Student: A tyrosine sits between a histidine and a nearby arginine on a helix of our target, a class I SAM-dependent methyltransferase from Salibacter. What suits a site like that?

The target sequence is: MHREVRAQCKLCDQWSDRKVAGPFNRTYYRCENCELIFVDPADFISEKEELRRYDLHENNPDDEGYKSFLKKAVVPALPYLNDEMLGLDYGSGLNKVLSLLLKEKGIKCDNFDYYYHPKLEDKKYDFIFSTETFEHFTDPKKEIDTLDNLLATGGFLIIMTKTWISEERFEKWHYARDYTHVSFFNVETFHYIAEKWEYRILENIRNTVFILQKN

The starting minibinder, 67 residues long, is: MWLTFKNEDGKVKVKAELVDGKLKVYRIKSSGIPDPDYGIILNSVFKKFGMDPDDEIEEIEVEEEVE

Here is the predicted structure of the unmutated complex.
Amino acid sequence: MHREVRAQCKLCDQWSDRKVAGPFNRTYYRCENCELIFVDPADFISEKEELRRYDLHENNPDDEGYKSFLKKAVVPALPYLNDEMLGLDYGSGLNKVLSLLLKEKGIKCDNFDYYYHPKLEDKKYDFIFSTETFEHFTDPKKEIDTLDNLLATGGFLIIMTKTWISEERFEKWHYARDYTHVSFFNVETFHYIAEKWEYRILENIRNTVFILQKN
Amino acid sequence: MWLTFKNEDGKVKVKAELVDGKLKVYRIKSSGIPDPDYGIILNSVFKKFGMDPDDEIEEIEVEEEVE
Repeated sequence: MHREVRAQCKLCDQWSDRKVAGPFNRTYYRCENCELIFVDPADFISEKEELRRYDLHENNPDDEGYKSFLKKAVVPALPYLNDEMLGLDYGSGLNKVLSLLLKEKGIKCDNFDYYYHPKLEDKKYDFIFSTETFEHFTDPKKEIDTLDNLLATGGFLIIMTKTWISEERFEKWHYARDYTHVSFFNVETFHYIAEKWEYRILENIRNTVFILQKN
Repeated sequence: MWLTFKNEDGKVKVKAELVDGKLKVYRIKSSGIPDPDYGIILNSVFKKFGMDPDDEIEEIEVEEEVE
């Protein structure tokens, strides 16, 4: 009997047989081409179970801690934005907290969330925020294609997601202890994305907030 | 402080506090929070305190609610 266990990277399409130890009883692969760590699709939870887990918390717009968390992405992006632009918060959550923060600055921002605000209009945006969303992508290539199609040339993509540092730390990493997290990006993964989709990386803030500009 | 989370069975809560830059999260054994739900709650706690997921955390298990 001959058997090799391989998984195709959902971002770059290369095959990987490199498994990584991670939390819970899920199989994790590391793509050695783009450095994405991803969960085996066989271990994905159902959409019903995913929504139930999102409902475990409420991201209240009056929650000053959560606002401060989002400002880690919003504040460094502000120099690139102005009140004549239209933005999109991709993965906004139920309460649309990020777009409310931008509204206080006079900046218009639409909201999309797969579960809570699922209508995505056929528009071009001057900027797109995606905070605490990339780690949920079961098909990151498709999602980035969608973002690219929505973003105008010269527009800005602001991503907040924690990047993994080492396989040794991954198994005990809090970020991986969330069953809704299925895609774990590395700094090198963002370099791959920038090259593949023809973006410039303008900012890398503590390997968590990335500001890209579409060429 | 106490943080309340909603699930299908109602509301669950954990106590969390930030002491000298370290996050302490108290998990109540009698609450019966499943491990996968607790992982999600931990990430929400990090966000509420503005913490980086790599910051230090102390997970404390207690028998009953702490005042």

Tutor: We can follow the swaps, comparing each step with the parent sequence, meaning the best design so far. All structures and binding changes here are computed predictions, not measurements.

Student: What does D35E+E59Q do to the binder?

Tutor: Asp35 lies in its helix and Glu59 in its fourth strand, with no contacts to assign because the starting design has no reliable placement. The variant is a poorer predicted binder. It has no reliable placement either, so contacts cannot explain why.

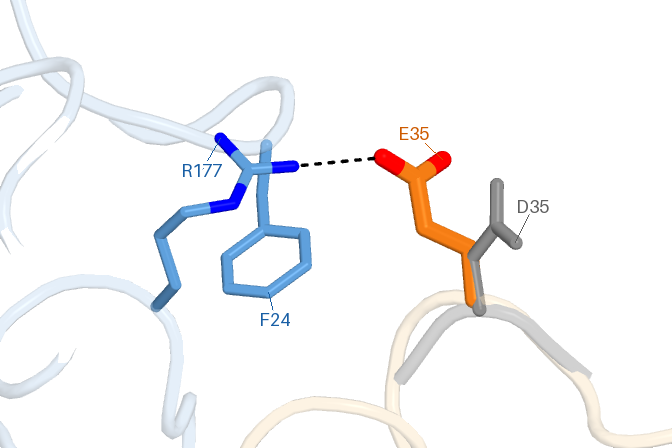
D35E is shown near target Phe24 and Arg177, with the old side chain gray, the new one orange and target residues blue. Only one of the repeated predictions is pictured each time, with dashes for its possible hydrogen bonds; the text goes by what most predictions agree on, which may be fewer bonds.

Student: And P36E+N43I?

Tutor: Pro36 and Asn43 are both in the helix of that unplaced binder. Predicted binding is greatly improved, and this becomes the parent sequence. Glu36 now rests against target Phe24 and Tyr179, and Ile43 against target His57 and Tyr175. Covering these rings plausibly anchors the helix, though neither swap can take sole credit.

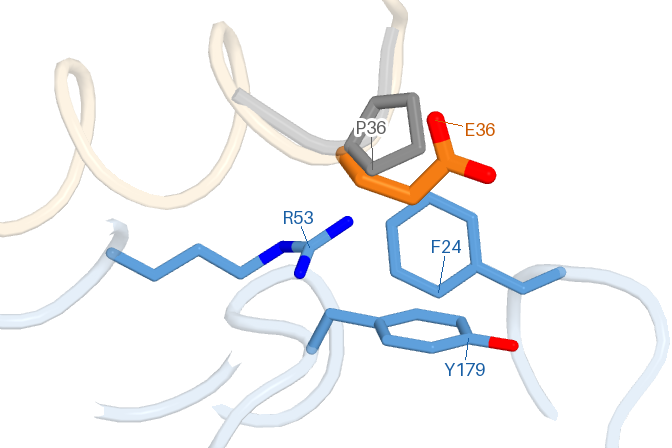
P36E is shown with target Phe24, Arg53 and Tyr179.

Student: What about E36N+I40F?

Tutor: Glu36 touches target Phe24 and Tyr179, while Ile40, a helical turn along, meets target Arg53, Leu56, His57 and Asp178. The pair is predicted to destabilize the complex severely. Asn36 touches Arg53 and Tyr179 but loses Phe24, and binder positions 40, 43 and 44 all lose contacts with His57. Asparagine may be too short, or the phenyl ring may displace the helix.

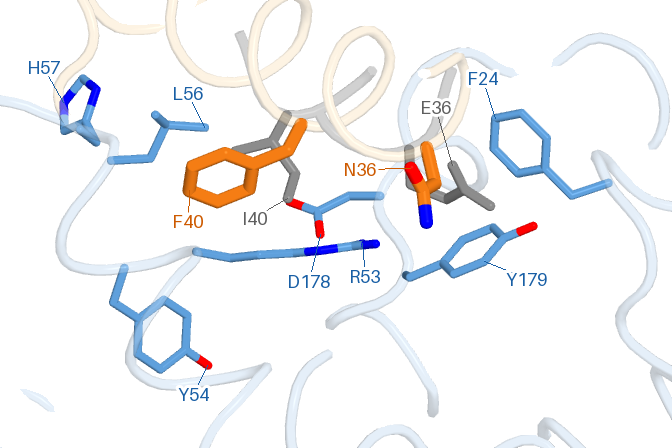
I40F and E36N appear among target Phe24, Arg53, Leu56, His57, Asp178 and Tyr179.

Student: How does G39W+P53M fare?

Tutor: Gly39, in the helix, just grazes target Arg177 and Asp178, and Pro53, in a loop, leans on target Tyr175. Predicted binding is sharply reduced, and the binder no longer settles into a trustworthy position. Tryptophan may not fit where glycine sat, and losing proline may loosen the loop.

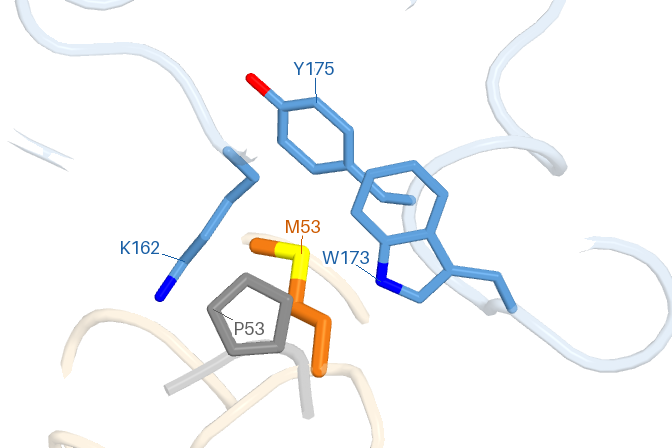
P53M is shown with target Lys162, Trp173 and Tyr175.

Student: What happens with I40T+I43Y?

Tutor: Ile40 lies against target Arg53, Leu56, His57 and Asp178, and Ile43 against target His57 and Tyr175. This is a better predicted binder, and both swaps carry forward. Thr40 hydrogen-bonds to Asp178, while Tyr43 hydrogen-bonds to target Glu132 and touches Tyr175 and His181. Threonine keeps isoleucine's branched shape while offering the carboxylate a hydroxyl, which may help, but this step cannot separate the swaps.

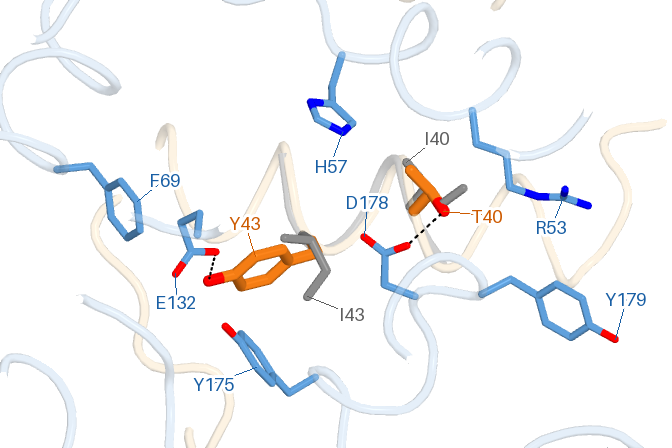
I40T and I43Y appear with target Arg53, His57, Glu132, Tyr175 and Asp178.

Student: And E8K+K13L?

Tutor: Glu8, in a loop, touches target Arg52, whereas Lys13, in the second strand, has no lasting partner on the target. The pair is predicted to stabilize the complex and joins the parent sequence. Neither new residue keeps contact with the target, so the contacts leave this gain unexplained.

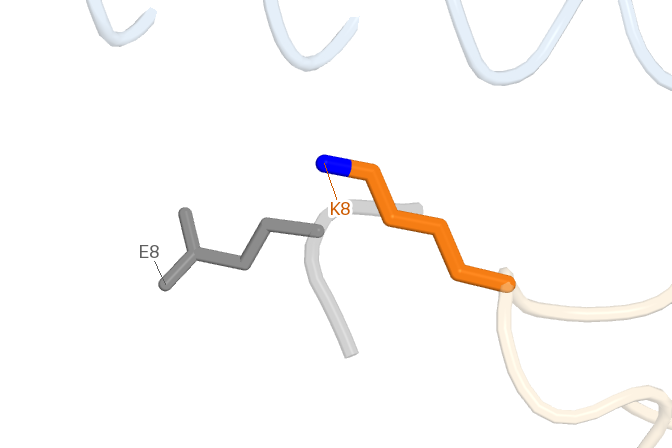
E8K is shown with the old binder laid onto the new pose and no target residue close enough to draw.

Student: What comes of E36R+I57M?

Tutor: Glu36 sits against target Phe24 and Tyr179, and Ile57, in the fourth strand, against target His174. Predicted binding is reduced. Arg36 keeps both aromatic neighbors, but Met57 loses its hold, and binder Ser44 slips off target His57. The cost could lie in those losses or in a positive charge near target Arg53.

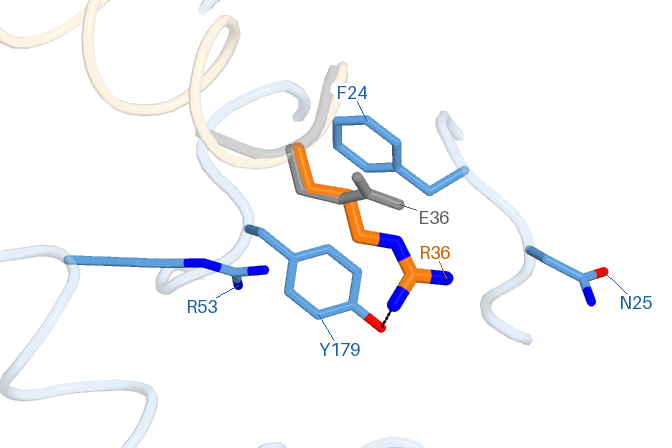
E36R is shown with target Phe24, Asn25, Arg53 and Tyr179.

Student: How about G39R+K48R?

Tutor: Gly39 brushes target Arg177 and Asp178, and Lys48, further along the helix, forms a salt bridge with target Asp63. The variant is a far poorer predicted binder, with no dependable placement. Both large replacements for Gly39 coincide with this result, suggesting little room there, although neither comes alone.

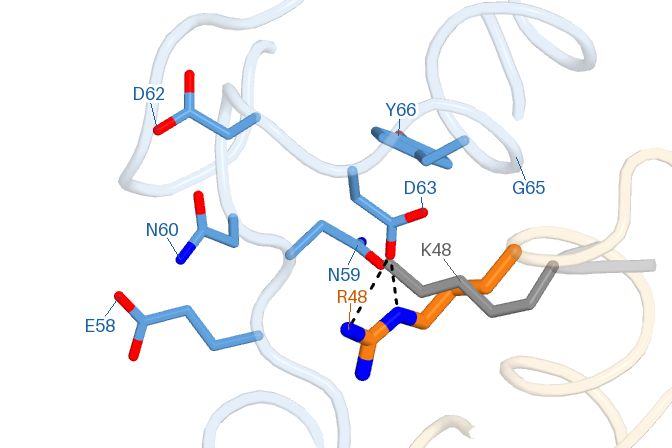
K48R appears near target Glu58, Asn60, Asp62 and Asp63.

Student: What does E36Q+T40R do?

Tutor: Glu36 contacts target Phe24 and Tyr179, while Thr40 touches target Arg53 and His57 and hydrogen-bonds to Asp178. This step is predicted to destabilize the complex. Gln36 retains both rings, but Arg40 puts its positive charge beside Arg53, and binder Asp37 loses its salt bridge to that arginine. Repulsion is a likely contributor.

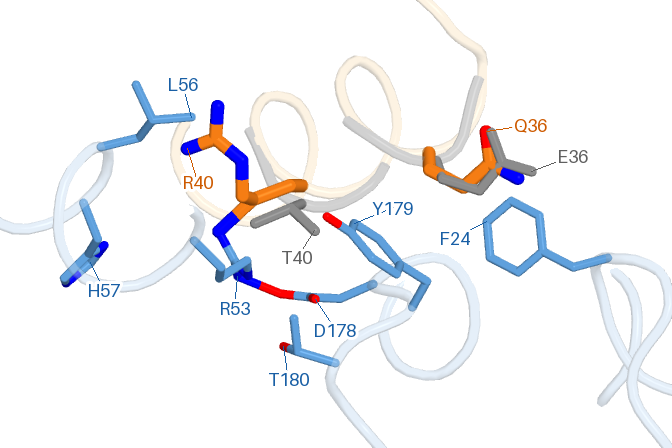
T40R and E36Q are shown with target Phe24, Arg53, Asp178 and Tyr179.

Student: And I41L+K47W?

Tutor: Both are in the helix, with Ile41 against target Leu56 and Lys47 against target Phe69 and Glu132. Predicted binding is reduced. Leu41 only skims Leu56, while Trp47 keeps lysine's neighbors and adds target His57 and Tyr66. Those additions may not repay a looser fit at 41 and the loss of a positive charge beside Glu132.

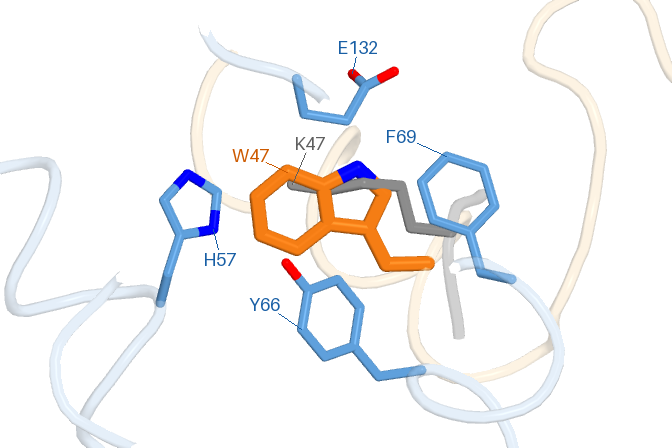
K47W appears among target His57, Tyr66, Phe69 and Glu132.

Student: What about Y43Q alone?

Tutor: Tyr43 hydrogen-bonds to target Glu132 and lies against Tyr175 and His181. The result is a poorer predicted binder. Gln43 hydrogen-bonds to the backbone of target His174 and touches Tyr175, Asp178 and His181, while binder Lys47 gains a salt bridge to Glu132. Despite these polar links, an amide seems less suited to this ring-lined spot.

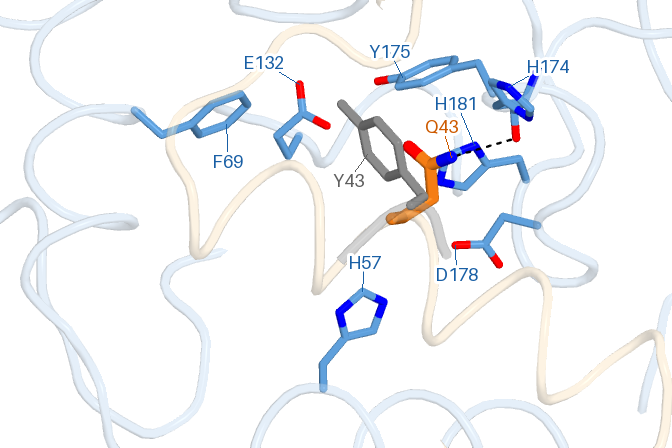
Y43Q is shown with target Glu132, His174, Tyr175, Asp178 and His181.

Student: And Y43I?

Tutor: This removes the same tyrosine, along with its hydrogen bond to target Glu132. Predicted binding is improved, so isoleucine returns to the parent sequence. Ile43 nestles among target His174, Tyr175, Asp178 and His181, and the binder's first strand gains contacts with target Leu56 and Asn60. A compact hydrophobic group apparently fits better. That hints that Thr40 drove the earlier gain from I40T+I43Y, though the background has since changed.

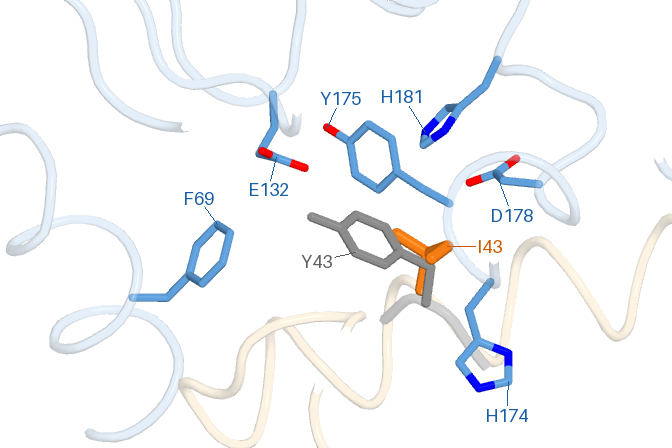
Y43I appears with target Glu132, His174, Tyr175, Asp178 and His181.

Student: What happens with E36P+I43N?

Tutor: Glu36 covers target Phe24 and Tyr179, and Ile43 fills the pocket around target Tyr175. Restoring the starting residues is predicted to destabilize the complex greatly. Pro36 keeps only Tyr179, Asn43 has just a hydrogen bond to the backbone of target His174, and the first strand's new contacts disappear. Lost nonpolar contact probably matters, with each swap's share unknown.

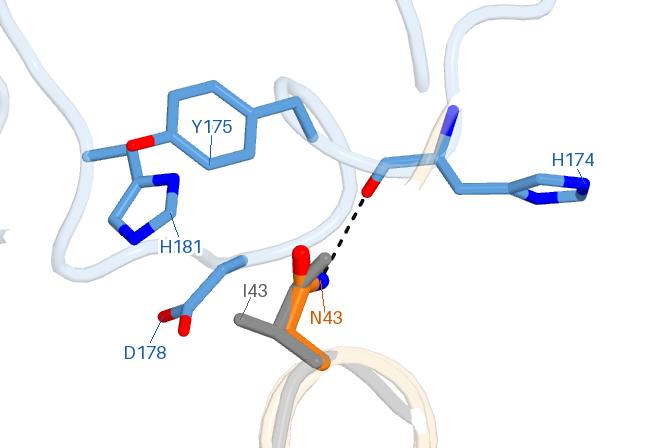
I43N is shown with target His174, Tyr175, Asp178 and His181.

Student: How does F5M+F46Q fare?

Tutor: Phe5, in the first strand, touches target Leu56 and Asn59, and Phe46, in the helix, touches target His174. This is a much poorer predicted binder. Met5 shifts to target His57, and Gln46 hydrogen-bonds to His174. The backbones of binder Thr4 and Lys6 lose hydrogen bonds to target Asn60 and Asn59, so an unseated strand may be part of the cause.

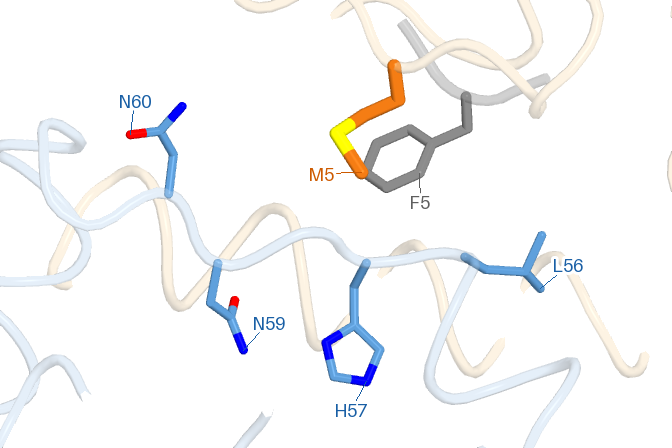
F5M appears with target Leu56, His57, Asn59 and Asn60.

Student: What about T40F+K48R?

Tutor: Thr40 touches target Arg53 and hydrogen-bonds to Asp178. Lys48 forms a salt bridge with target Asp62 and hydrogen-bonds to the target backbone at His57, Asn60 and Pro61. Predicted binding is greatly reduced. Phe40 spreads onto target Tyr54 and Leu56 but cannot make threonine's hydrogen bond, and Arg48 trades lysine's network for a salt bridge to target Glu58. Either loss could be responsible.

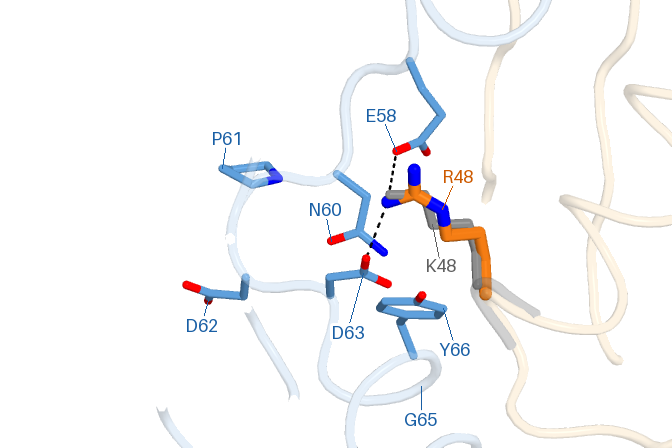
K48R is shown with target Glu58, Asn60, Pro61 and Asp62.

Student: And F46W+E59K?

Tutor: Phe46 rests on target His174, and Glu59 forms a salt bridge with target Arg177. The pair is predicted to destabilize the complex. Trp46 moves over to target Phe69, Glu132, Lys162 and Tyr175, Lys59 touches His174, and the first strand's contacts rearrange. Reversing the charge removes the salt bridge, and the larger ring may shift the binder.

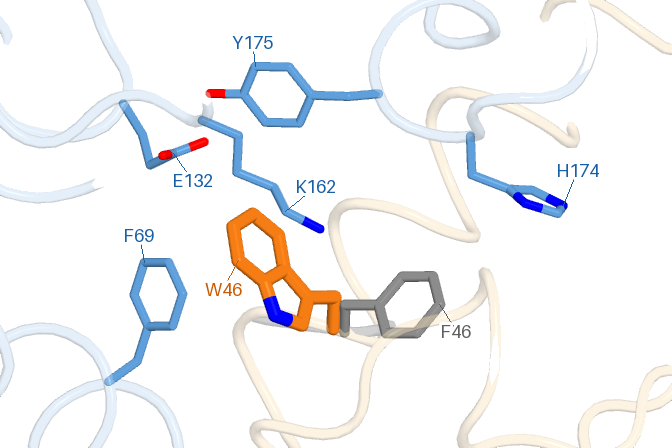
F46W appears among target Phe69, Glu132, Lys162, His174 and Tyr175.

Student: Which design comes out best overall?

Tutor: The parent sequence left by Y43I, which differs from the start by E8K+K13L+P36E+I40T+N43I. It is a far better predicted binder than the start, with a confidently modelled interface.

Its sequence is: MWLTFKNKDGKVLVKAELVDGKLKVYRIKSSGIPDEDYGTILISVFKKFGMDPDDEIEEIEVEEEVE

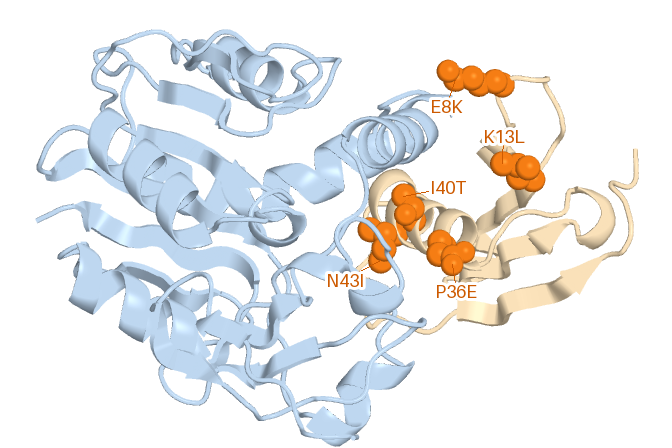
The whole final complex shows the target in pale blue, the binder in pale orange and side chains that differ from the start as orange spheres.

Student: So what does this target want from a binder?

Tutor: The predictions favor an interface carried by the helix. The clearest preference is at binder position 43, where compact, hydrophobic isoleucine beside target Tyr175 outdoes tyrosine, which outdoes glutamine. Paired swaps point to glutamate at 36, reaching target Phe24 and Tyr179, and a small hydrogen-bond donor at 40 for target Asp178.

Around that core, the favored design matches charges: binder Asp37 with target Arg52 and Arg53, Lys47 with target Glu132, Lys48 with target Asp62, Asp52 and Asp54 with target Lys162, and Glu59 with target Arg177. Binder Phe5 and Ile41 cover target Leu56, while binder Phe46 and Ile57 cover target His174.

On the less certain evidence of paired swaps, the predictions discourage bulk at 39, an aromatic ring or positive charge at 40, and replacing the lysines at 47 and 48. A larger side chain that touches more of the target does not by itself make a better predicted binder.